The target is a resolvase/invertase-type recombinase catalytic domain-containing protein from Nocardia.

Target sequence: MTFLALGYLRTDVSRQQREWDEARIRSLARRLGYDLADTIACDADDPVQVQRLMETVHELDVEAVIVPTADHFDEHTVPAELIKVTDVITVAPEQTFARWSTGALPRHD

Starting nanobody binder, numbered sequentially along the chain: QVQLQESGGGLVQAGGSLRLSCAASGSISNFYRMGWYRQAPGKQRELVAHSYIDGITRYADSVKGRFTISRDNAKNTVYLQMNSLKPEDTAVYYCNALGEIGYYLYTPYWGQGTQVTVSS

Predicted complex (target, then binder):
Amino acid sequence: MTFLALGYLRTDVSRQQREWDEARIRSLARRLGYDLADTIACDADDPVQVQRLMETVHELDVEAVIVPTADHFDEHTVPAELIKVTDVITVAPEQTFARWSTGALPRHD
Amino acid sequence: QVQLQESGGGLVQAGGSLRLSCAASGSISNFYRMGWYRQAPGKQRELVAHSYIDGITRYADSVKGRFTISRDNAKNTVYLQMNSLKPEDTAVYYCNALGEIGYYLYTPYWGQGTQVTVSS
Repeated sequence: MTFLALGYLRTDVSRQQREWDEARIRSLARRLGYDLADTIACDADDPVQVQRLMETVHELDVEAVIVPTADHFDEHTVPAELIKVTDVITVAPEQTFARWSTGALPRHD
Repeated sequence: QVQLQESGGGLVQAGGSLRLSCAASGSISNFYRMGWYRQAPGKQRELVAHSYIDGITRYADSVKGRFTISRDNAKNTVYLQMNSLKPEDTAVYYCNALGEIGYYLYTPYWGQGTQVTVSS
């Protein structure tokens, strides 16, 4: 309610561990004090995965997107355009990609 | 590389006030967000308040109007002023900070906690 978040995962990355990935997204959201509105699951064939996610972020005015790992994005990289509109929190390792400055984004390794 | 040290906890009667402090020390000087969480016995840890580097603050509904978070960026210190305390506020209060490890990339640090006990 006060601190709204979305989960995100790729089903082709989670595969047989999808329920575990959804559970650890919920668990982290709860521990960090977010209300988890939904977890969006996309497959490899979805042509607008990040764009759809960004639209939902805007519609719900969420403060964070929570993902199991960066592997759920192309090139194993959290997209710059997503970080510009919301914080992105990975579960493992627990890290936050924050949208607070001018648009130059570090390489994460 | 970062150590968070809480202080200011203690025993206080219902209706009273306490001020918690949390100082960050170490090699990281940029903190995107500093905040407070609390955990009562037998309960899940819950968010109390966040203070973002740009001055935005957020509060849990249960403390809104009674608690005020503030930060001194020059000292890397975050404060929690707790007024109108209730027995339900009894918990260990933990400082949390997101420290910069790269451009736009932050990792969480946690303090050891300070006990707040509100007697009826």

All structures and binding outcomes here are computed predictions, and none has been measured in an assay.

## Valine at 104

How does valine in place of the binder's Tyr104 change predicted binding? It leaves binding about as it is.

This CDR3 position keeps its backbone hydrogen bond to the target's Ala98, while the tyrosine's packing against the target's Ser101 and Pro106 disappears. At this stage the ring seems to add little. The starting design remains the current lead.

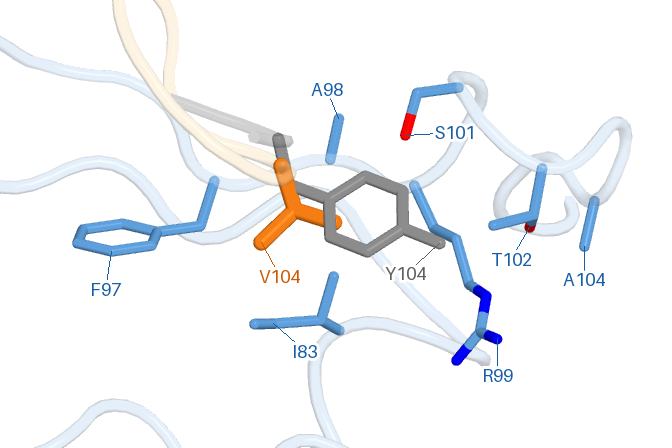
Valine (orange) in place of Tyr104 (gray), with target residues in blue, including Ala98, Arg99 and Ser101. Throughout, dashed lines are the polar contacts of just the one model drawn; the discussion ignores those that don't recur across predictions.

## Arginine at 32

Is predicted binding lower or higher with arginine in place of the binder's Tyr32? Lower.

In CDR1, the tyrosine hydrogen-bonds to the target's Asp87 and lies against it, Ala98 and Trp100. Arginine forms a salt bridge with Asp87 but no longer packs against it, and the binder shifts. Pairing charges apparently cannot make up for a flat ring, and the mutant is dropped.

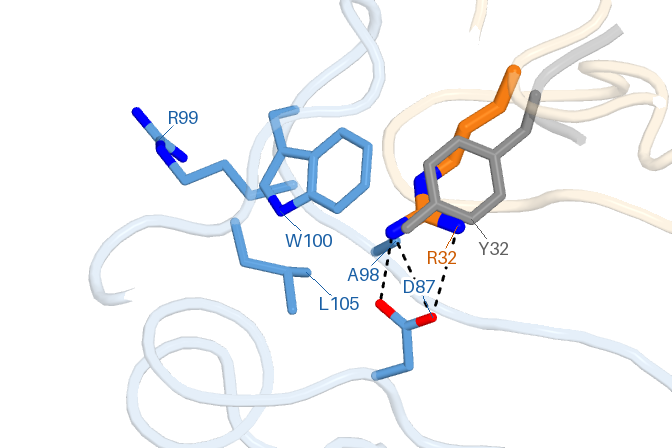
Arginine in place of Tyr32, with the target's Asp87, Ala98 and Trp100.

## Tryptophan at 32

Does tryptophan in place of the binder's Tyr32 make a better or a worse binder? A better one, by prediction.

Tryptophan keeps the hydrogen bond and the packing, and also reaches the target's Arg99. The binder's His50 and Tyr52 gain hydrogen bonds to the target's Glu63. The larger ring probably fills the site more fully while still offering Asp87 a donor. This mutant becomes the current lead.

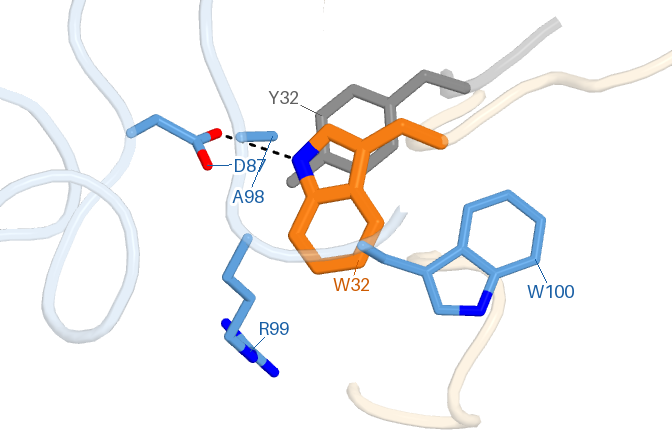
Tryptophan in place of Tyr32, with the target's Asp87, Ala98, Arg99 and Trp100.

## Arginine at 100

How does arginine in place of the binder's Glu100 change binding? It is predicted to erode binding severely.

The CDR3 glutamate hydrogen-bonds to the target's Ser101, whereas arginine lies against the target's Pro106 and Arg107. The binder's Trp32 also loses hold of the target's Asp87. Trading an acceptor for a long, positive side chain likely unsettles the loop. The current lead stands.

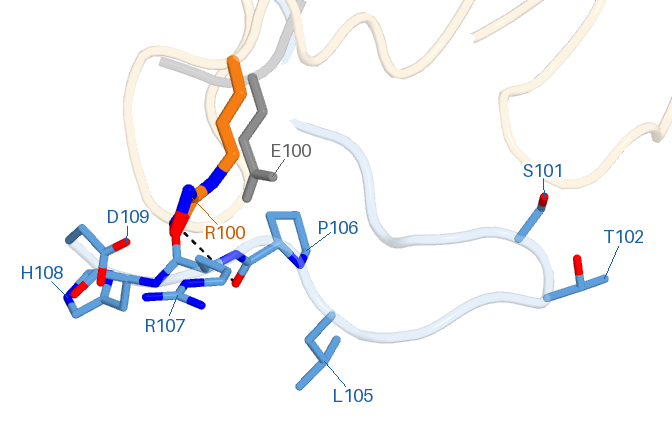
Arginine in place of Glu100, with the target's Ser101, Pro106 and Arg107.

## Aspartate at 103

Is modelled binding lower or higher with aspartate in place of the binder's Tyr103? Much lower.

This CDR3 tyrosine only grazes the target's Ser101 and Leu105, and aspartate makes no lasting contact. Yet the binder moves, and its Trp32 and Arg33 lose their hydrogen bonds to the target's Asp87 and Tyr34. Such light local contacts do not explain so large a loss. The change is discarded.

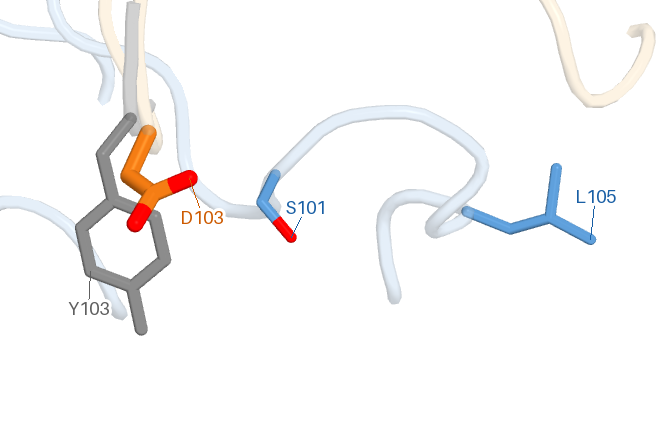
Aspartate in place of Tyr103, with the target's Ser101 and Leu105.

## Methionine at 59

Would you expect a better or a worse binder with methionine in place of its Tyr59? The prediction is a better binder.

The CDR2 tyrosine just brushes the target's Phe3. With methionine, the backbone here hydrogen-bonds to the target's Thr2, and the binder's neighboring Ala60 settles against Phe3. The benefit may be indirect, with a flexible side chain letting this stretch approach the target's N-terminus. This mutant is now the current lead.

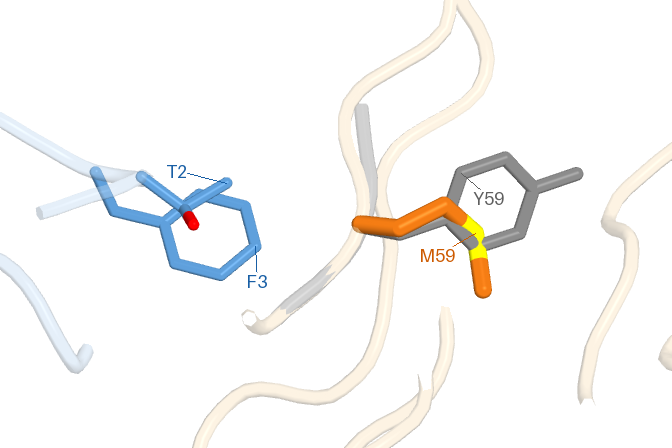
Methionine in place of Tyr59, with the target's Thr2 and Phe3.

## Tyrosine at 54

Briefly, what does tyrosine in place of the binder's Asp54 do to predicted binding? It erodes binding sharply.

In CDR2, the aspartate forms a salt bridge with the target's Arg99 and rests against its Trp100. Tyrosine gives these up to touch the target's Ser101. The binder shifts, and its Trp32, Arg33 and Tyr37 lose hydrogen bonds. The charge pair may help fix its orientation, so Asp54 stays.

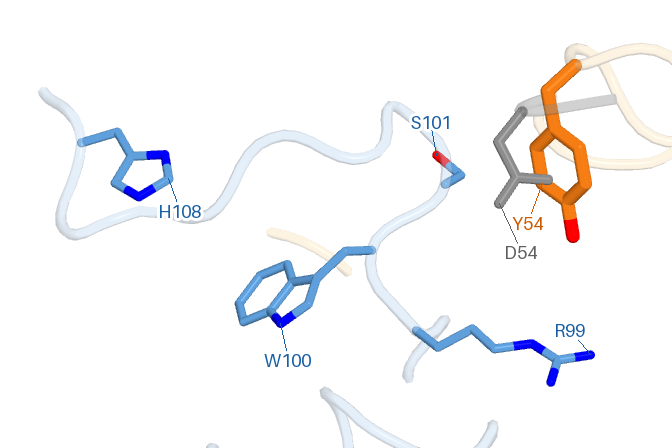
Tyrosine in place of Asp54, with the target's Arg99, Trp100 and Ser101.

## Proline at 54

Is computed binding lower or higher with proline in place of the binder's Asp54? Far lower.

Proline has no stable contact with the target. The binder is displaced, bringing its Arg58 near the like charge of the target's Arg99. A bulky ring and a compact one both fare badly, which points to the missing negative charge as a shared cause. The current lead is unchanged.

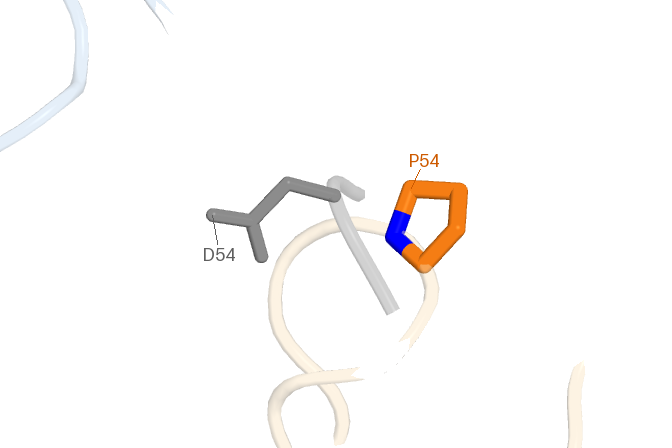
Proline in place of Asp54, with the old binder laid onto the new pose and no target residue near enough to draw.

## Leucine at 106

Does leucine in place of the binder's Tyr106 make it better or worse? Far worse, according to the prediction.

This CDR3 tyrosine pairs backbone to backbone with the target's Thr96, covers Thr96 and Ala98, and hydrogen-bonds to the backbone of the target's Trp100. Leucine lacks the ring and hydroxyl that plausibly secure this arrangement. The mutant cannot be placed reliably on the target, so its contacts are unknown, and it is set aside.

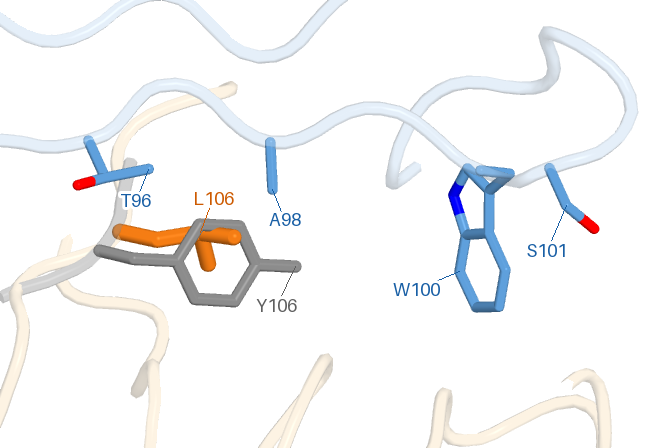
Leucine in place of Tyr106, with the target's Thr96, Ala98 and Trp100.

## Asparagine at 59

How does asparagine in place of the binder's Met59 alter binding? It greatly weakens predicted binding.

The backbone hydrogen bond to the target's Thr2 is lost, leaving only glancing contact with Thr2 and Phe3. A new salt bridge from the binder's Arg33 to the target's Asp87 does not compensate. Neither tyrosine nor asparagine supports the backbone bond, though the contacts do not show why methionine does. Met59 is retained.

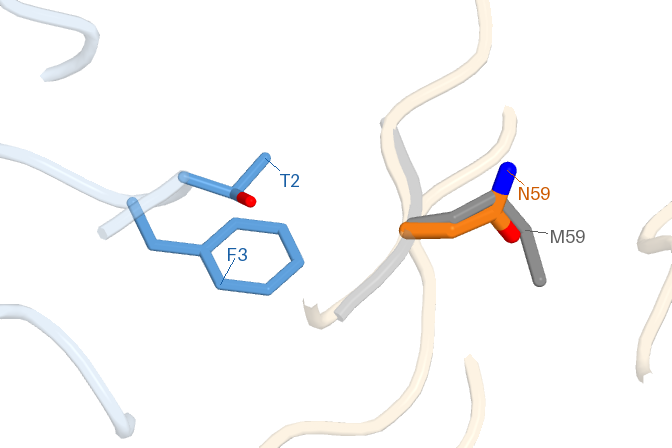
Asparagine in place of Met59, with the target's Thr2 and Phe3.

## Asparagine at 108

Is predicted binding lower or higher with asparagine in place of the binder's Pro108? Neither; it is essentially the same.

Proline, near the end of CDR3, sits against the target's Glu94, while asparagine only skims Glu94 and Leu32. The binder's Tyr104 also loses touch with the target's Ile83. These contacts appear to matter little, and the current lead keeps its proline.

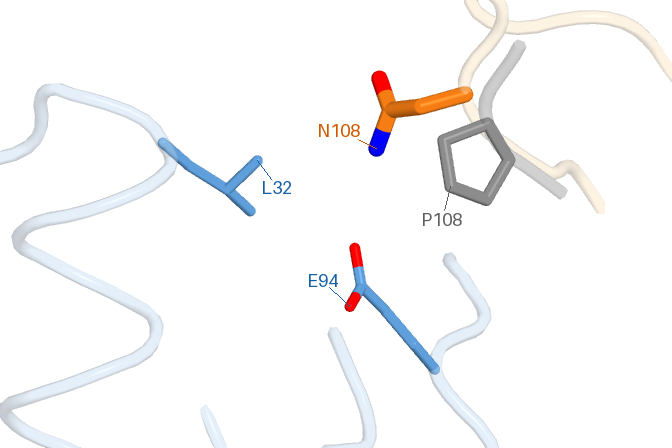
Asparagine in place of Pro108, with the target's Leu32 and Glu94.

## Isoleucine at 33

Is the binder better or worse with isoleucine in place of its Arg33? It is modelled as worse.

The CDR1 arginine hydrogen-bonds to the target's Tyr34. Isoleucine cannot, and hardly reaches the target's Asp87. The binder's His50 also loses its hydrogen bond to the target's Glu63. Despite some new packing elsewhere, the site seems to prefer a long polar side chain, and Arg33 stays.

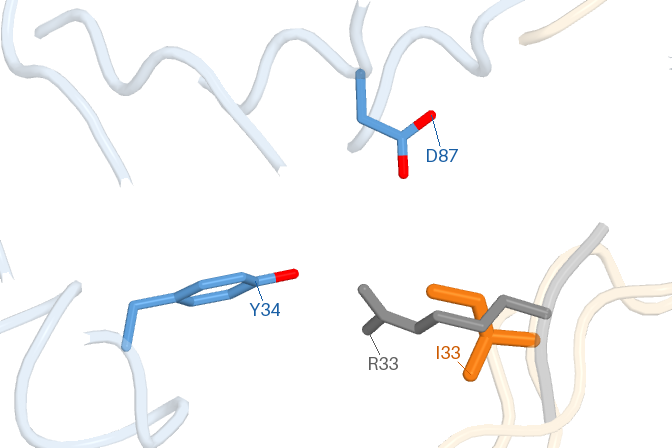
Isoleucine in place of Arg33, with the target's Tyr34 and Asp87.

## Arginine at 100, with Met59

What does arginine in place of the binder's Glu100 do now that Met59 is present? It erodes predicted binding heavily.

In the current lead, glutamate hydrogen-bonds to the target's Ser101 and Thr102, including the Thr102 backbone. Arginine merely leans on the target's Trp100, and the salt bridge from the binder's Asp54 to the target's Arg99 breaks. The result in both backgrounds suggests this target loop needs an acceptor. Glu100 is kept.

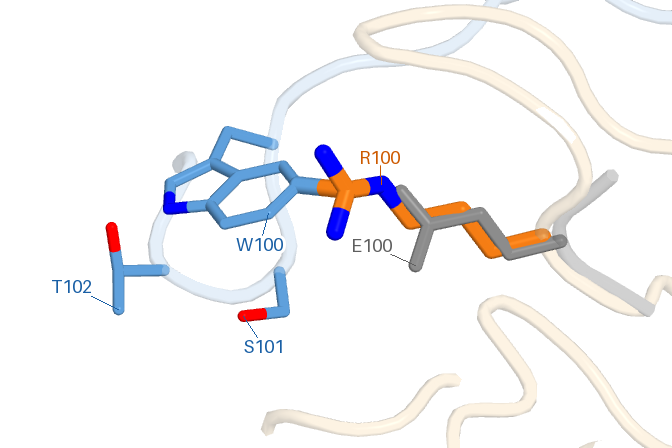
Arginine in place of Glu100, with the target's Trp100, Ser101 and Thr102.

## Tyrosine at 32

Is binding expected to be lower or higher with tyrosine in place of the binder's Trp32? Lower.

The original residue still hydrogen-bonds to the target's Asp87, but misses its Arg99 and Trp100. The bonds from the binder's His50 and Tyr52 to the target's Glu63, which arrived with tryptophan, vanish too. This supports the idea that the larger ring helps seat CDR2, and Trp32 remains.

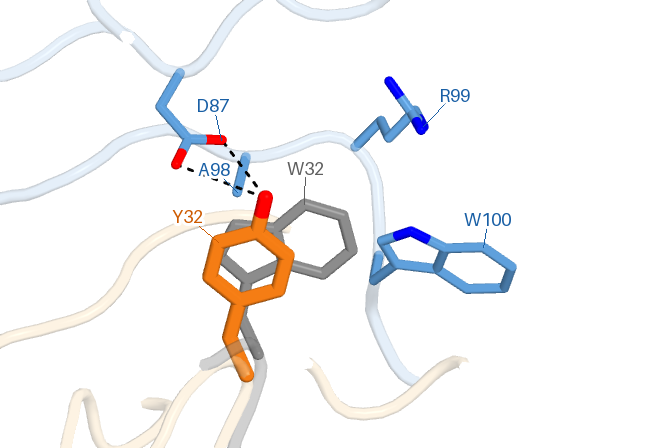
Tyrosine in place of Trp32, with the target's Asp87, Arg99 and Trp100.

## Proline at 104

Does proline in place of the binder's Tyr104 give a better or a worse binder? A worse one, in the prediction.

In the current lead, this tyrosine nestles against the target's Ile83 and the run from Ala98 to Ser101, with backbone hydrogen bonds to Ala98 and Ser101. Proline preserves only the Ala98 bond, and the binder slips. The ring is more engaged than when valine was tried, which may explain why removing it now costs something. The mutant is dropped.

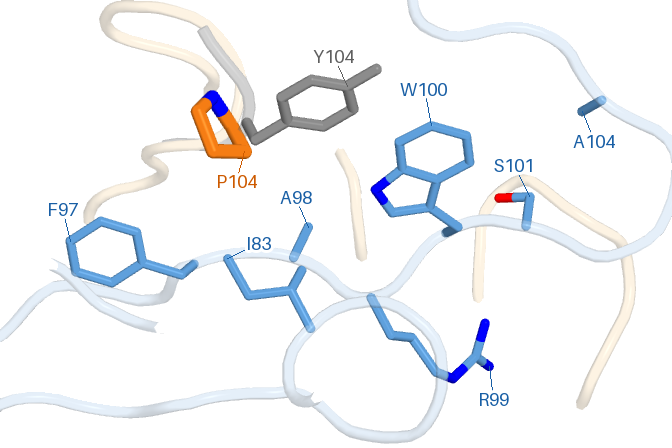
Proline in place of Tyr104, with the target's Ile83, Ala98, Trp100 and Ser101.

## Isoleucine at 103

In short, how does isoleucine in place of the binder's Tyr103 affect binding? Predicted binding stays about the same.

Like tyrosine, isoleucine makes only faint contact near the target's Ser101, while the binder's Ile28 picks up the target's Pro106. Alongside the aspartate result, this suggests the position needs no ring but dislikes a short, negative side chain. The current lead stands.

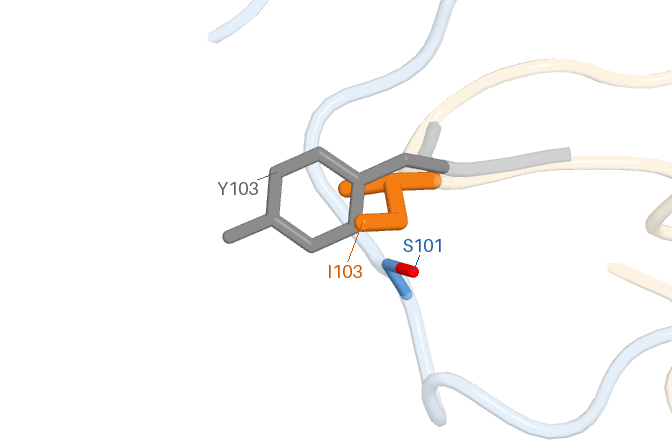
Isoleucine in place of Tyr103, with the target's Ser101.

## Leucine at 104

Is computed binding lower or higher with leucine in place of the binder's Tyr104? Much lower.

Leucine keeps the backbone bond to the target's Ala98 and still touches Ile83, but trades the target's Arg99, Trp100 and Ser101 for its Leu105 and Pro106. The binder's Trp32 loses the target's Asp87. Hydrophobicity alone apparently cannot replace the ring in this lead, so the change is not kept.

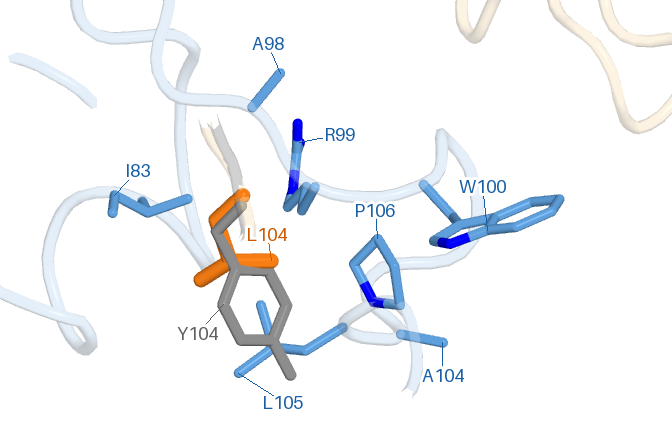
Leucine in place of Tyr104, with the target's Ile83, Ala98, Leu105 and Pro106.

## Glutamate at 104

Would glutamate in place of the binder's Tyr104 make it better or worse? It is predicted to be far worse.

Only the backbone bond to the target's Ala98 survives here. The binder shifts, and its Trp32 and Arg33 lose their hydrogen bonds to the target's Asp87 and Tyr34. A charged side chain probably suits this packing site poorly. The current lead holds.

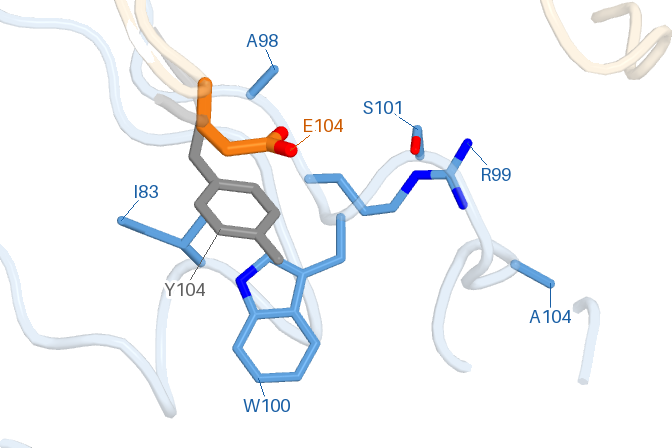
Glutamate in place of Tyr104, with the target's Ile83, Ala98 and Arg99.

## What the predictions favor

The best design carries tryptophan in place of Tyr32 and methionine in place of Tyr59. It is predicted to bind far better than the starting design, with a confidently modelled interface.

Final sequence: QVQLQESGGGLVQAGGSLRLSCAASGSISNFWRMGWYRQAPGKQRELVAHSYIDGITRMADSVKGRFTISRDNAKNTVYLQMNSLKPEDTAVYYCNALGEIGYYLYTPYWGQGTQVTVSS

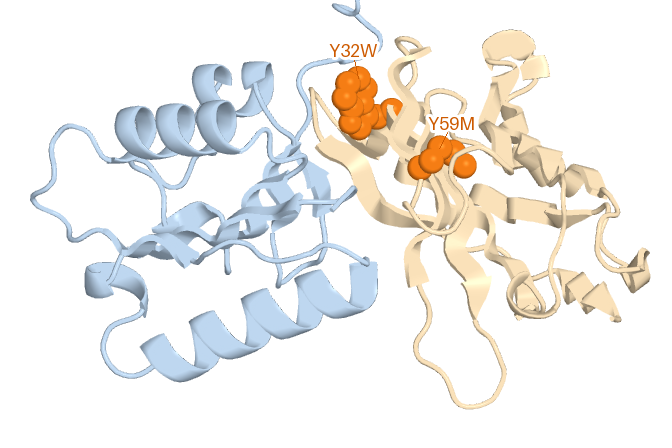
The final complex, with the target pale blue, the binder pale orange and the side chains that differ from the start as orange spheres.

The predictions favor a binder built around the target's stretch from Thr96 to Thr102. Binder positions 104 and 106 pair with its backbone, and in the final design both prefer tyrosine. Position 32 wants a large aromatic donor that spans the target's Asp87 and Ala98 to Trp100.

The favored polar anchors on the binder are Asp54 for the target's Arg99, Glu100 for its Ser101 and Thr102, and Arg33 for its Tyr34. Methionine at binder position 59 supports a backbone bond to the target's Thr2. Position 103 tolerates isoleucine, and 108 tolerates asparagine.

The predictions argue against shrinking the binder's rings at 32, 104 or 106 in this design, removing the acids at 54 or 100, or placing isoleucine at 33, asparagine at 59, or an acid at 103 or 104. A new salt bridge to the target's Asp87 is no substitute for the packing and hydrogen bonds lost along with it.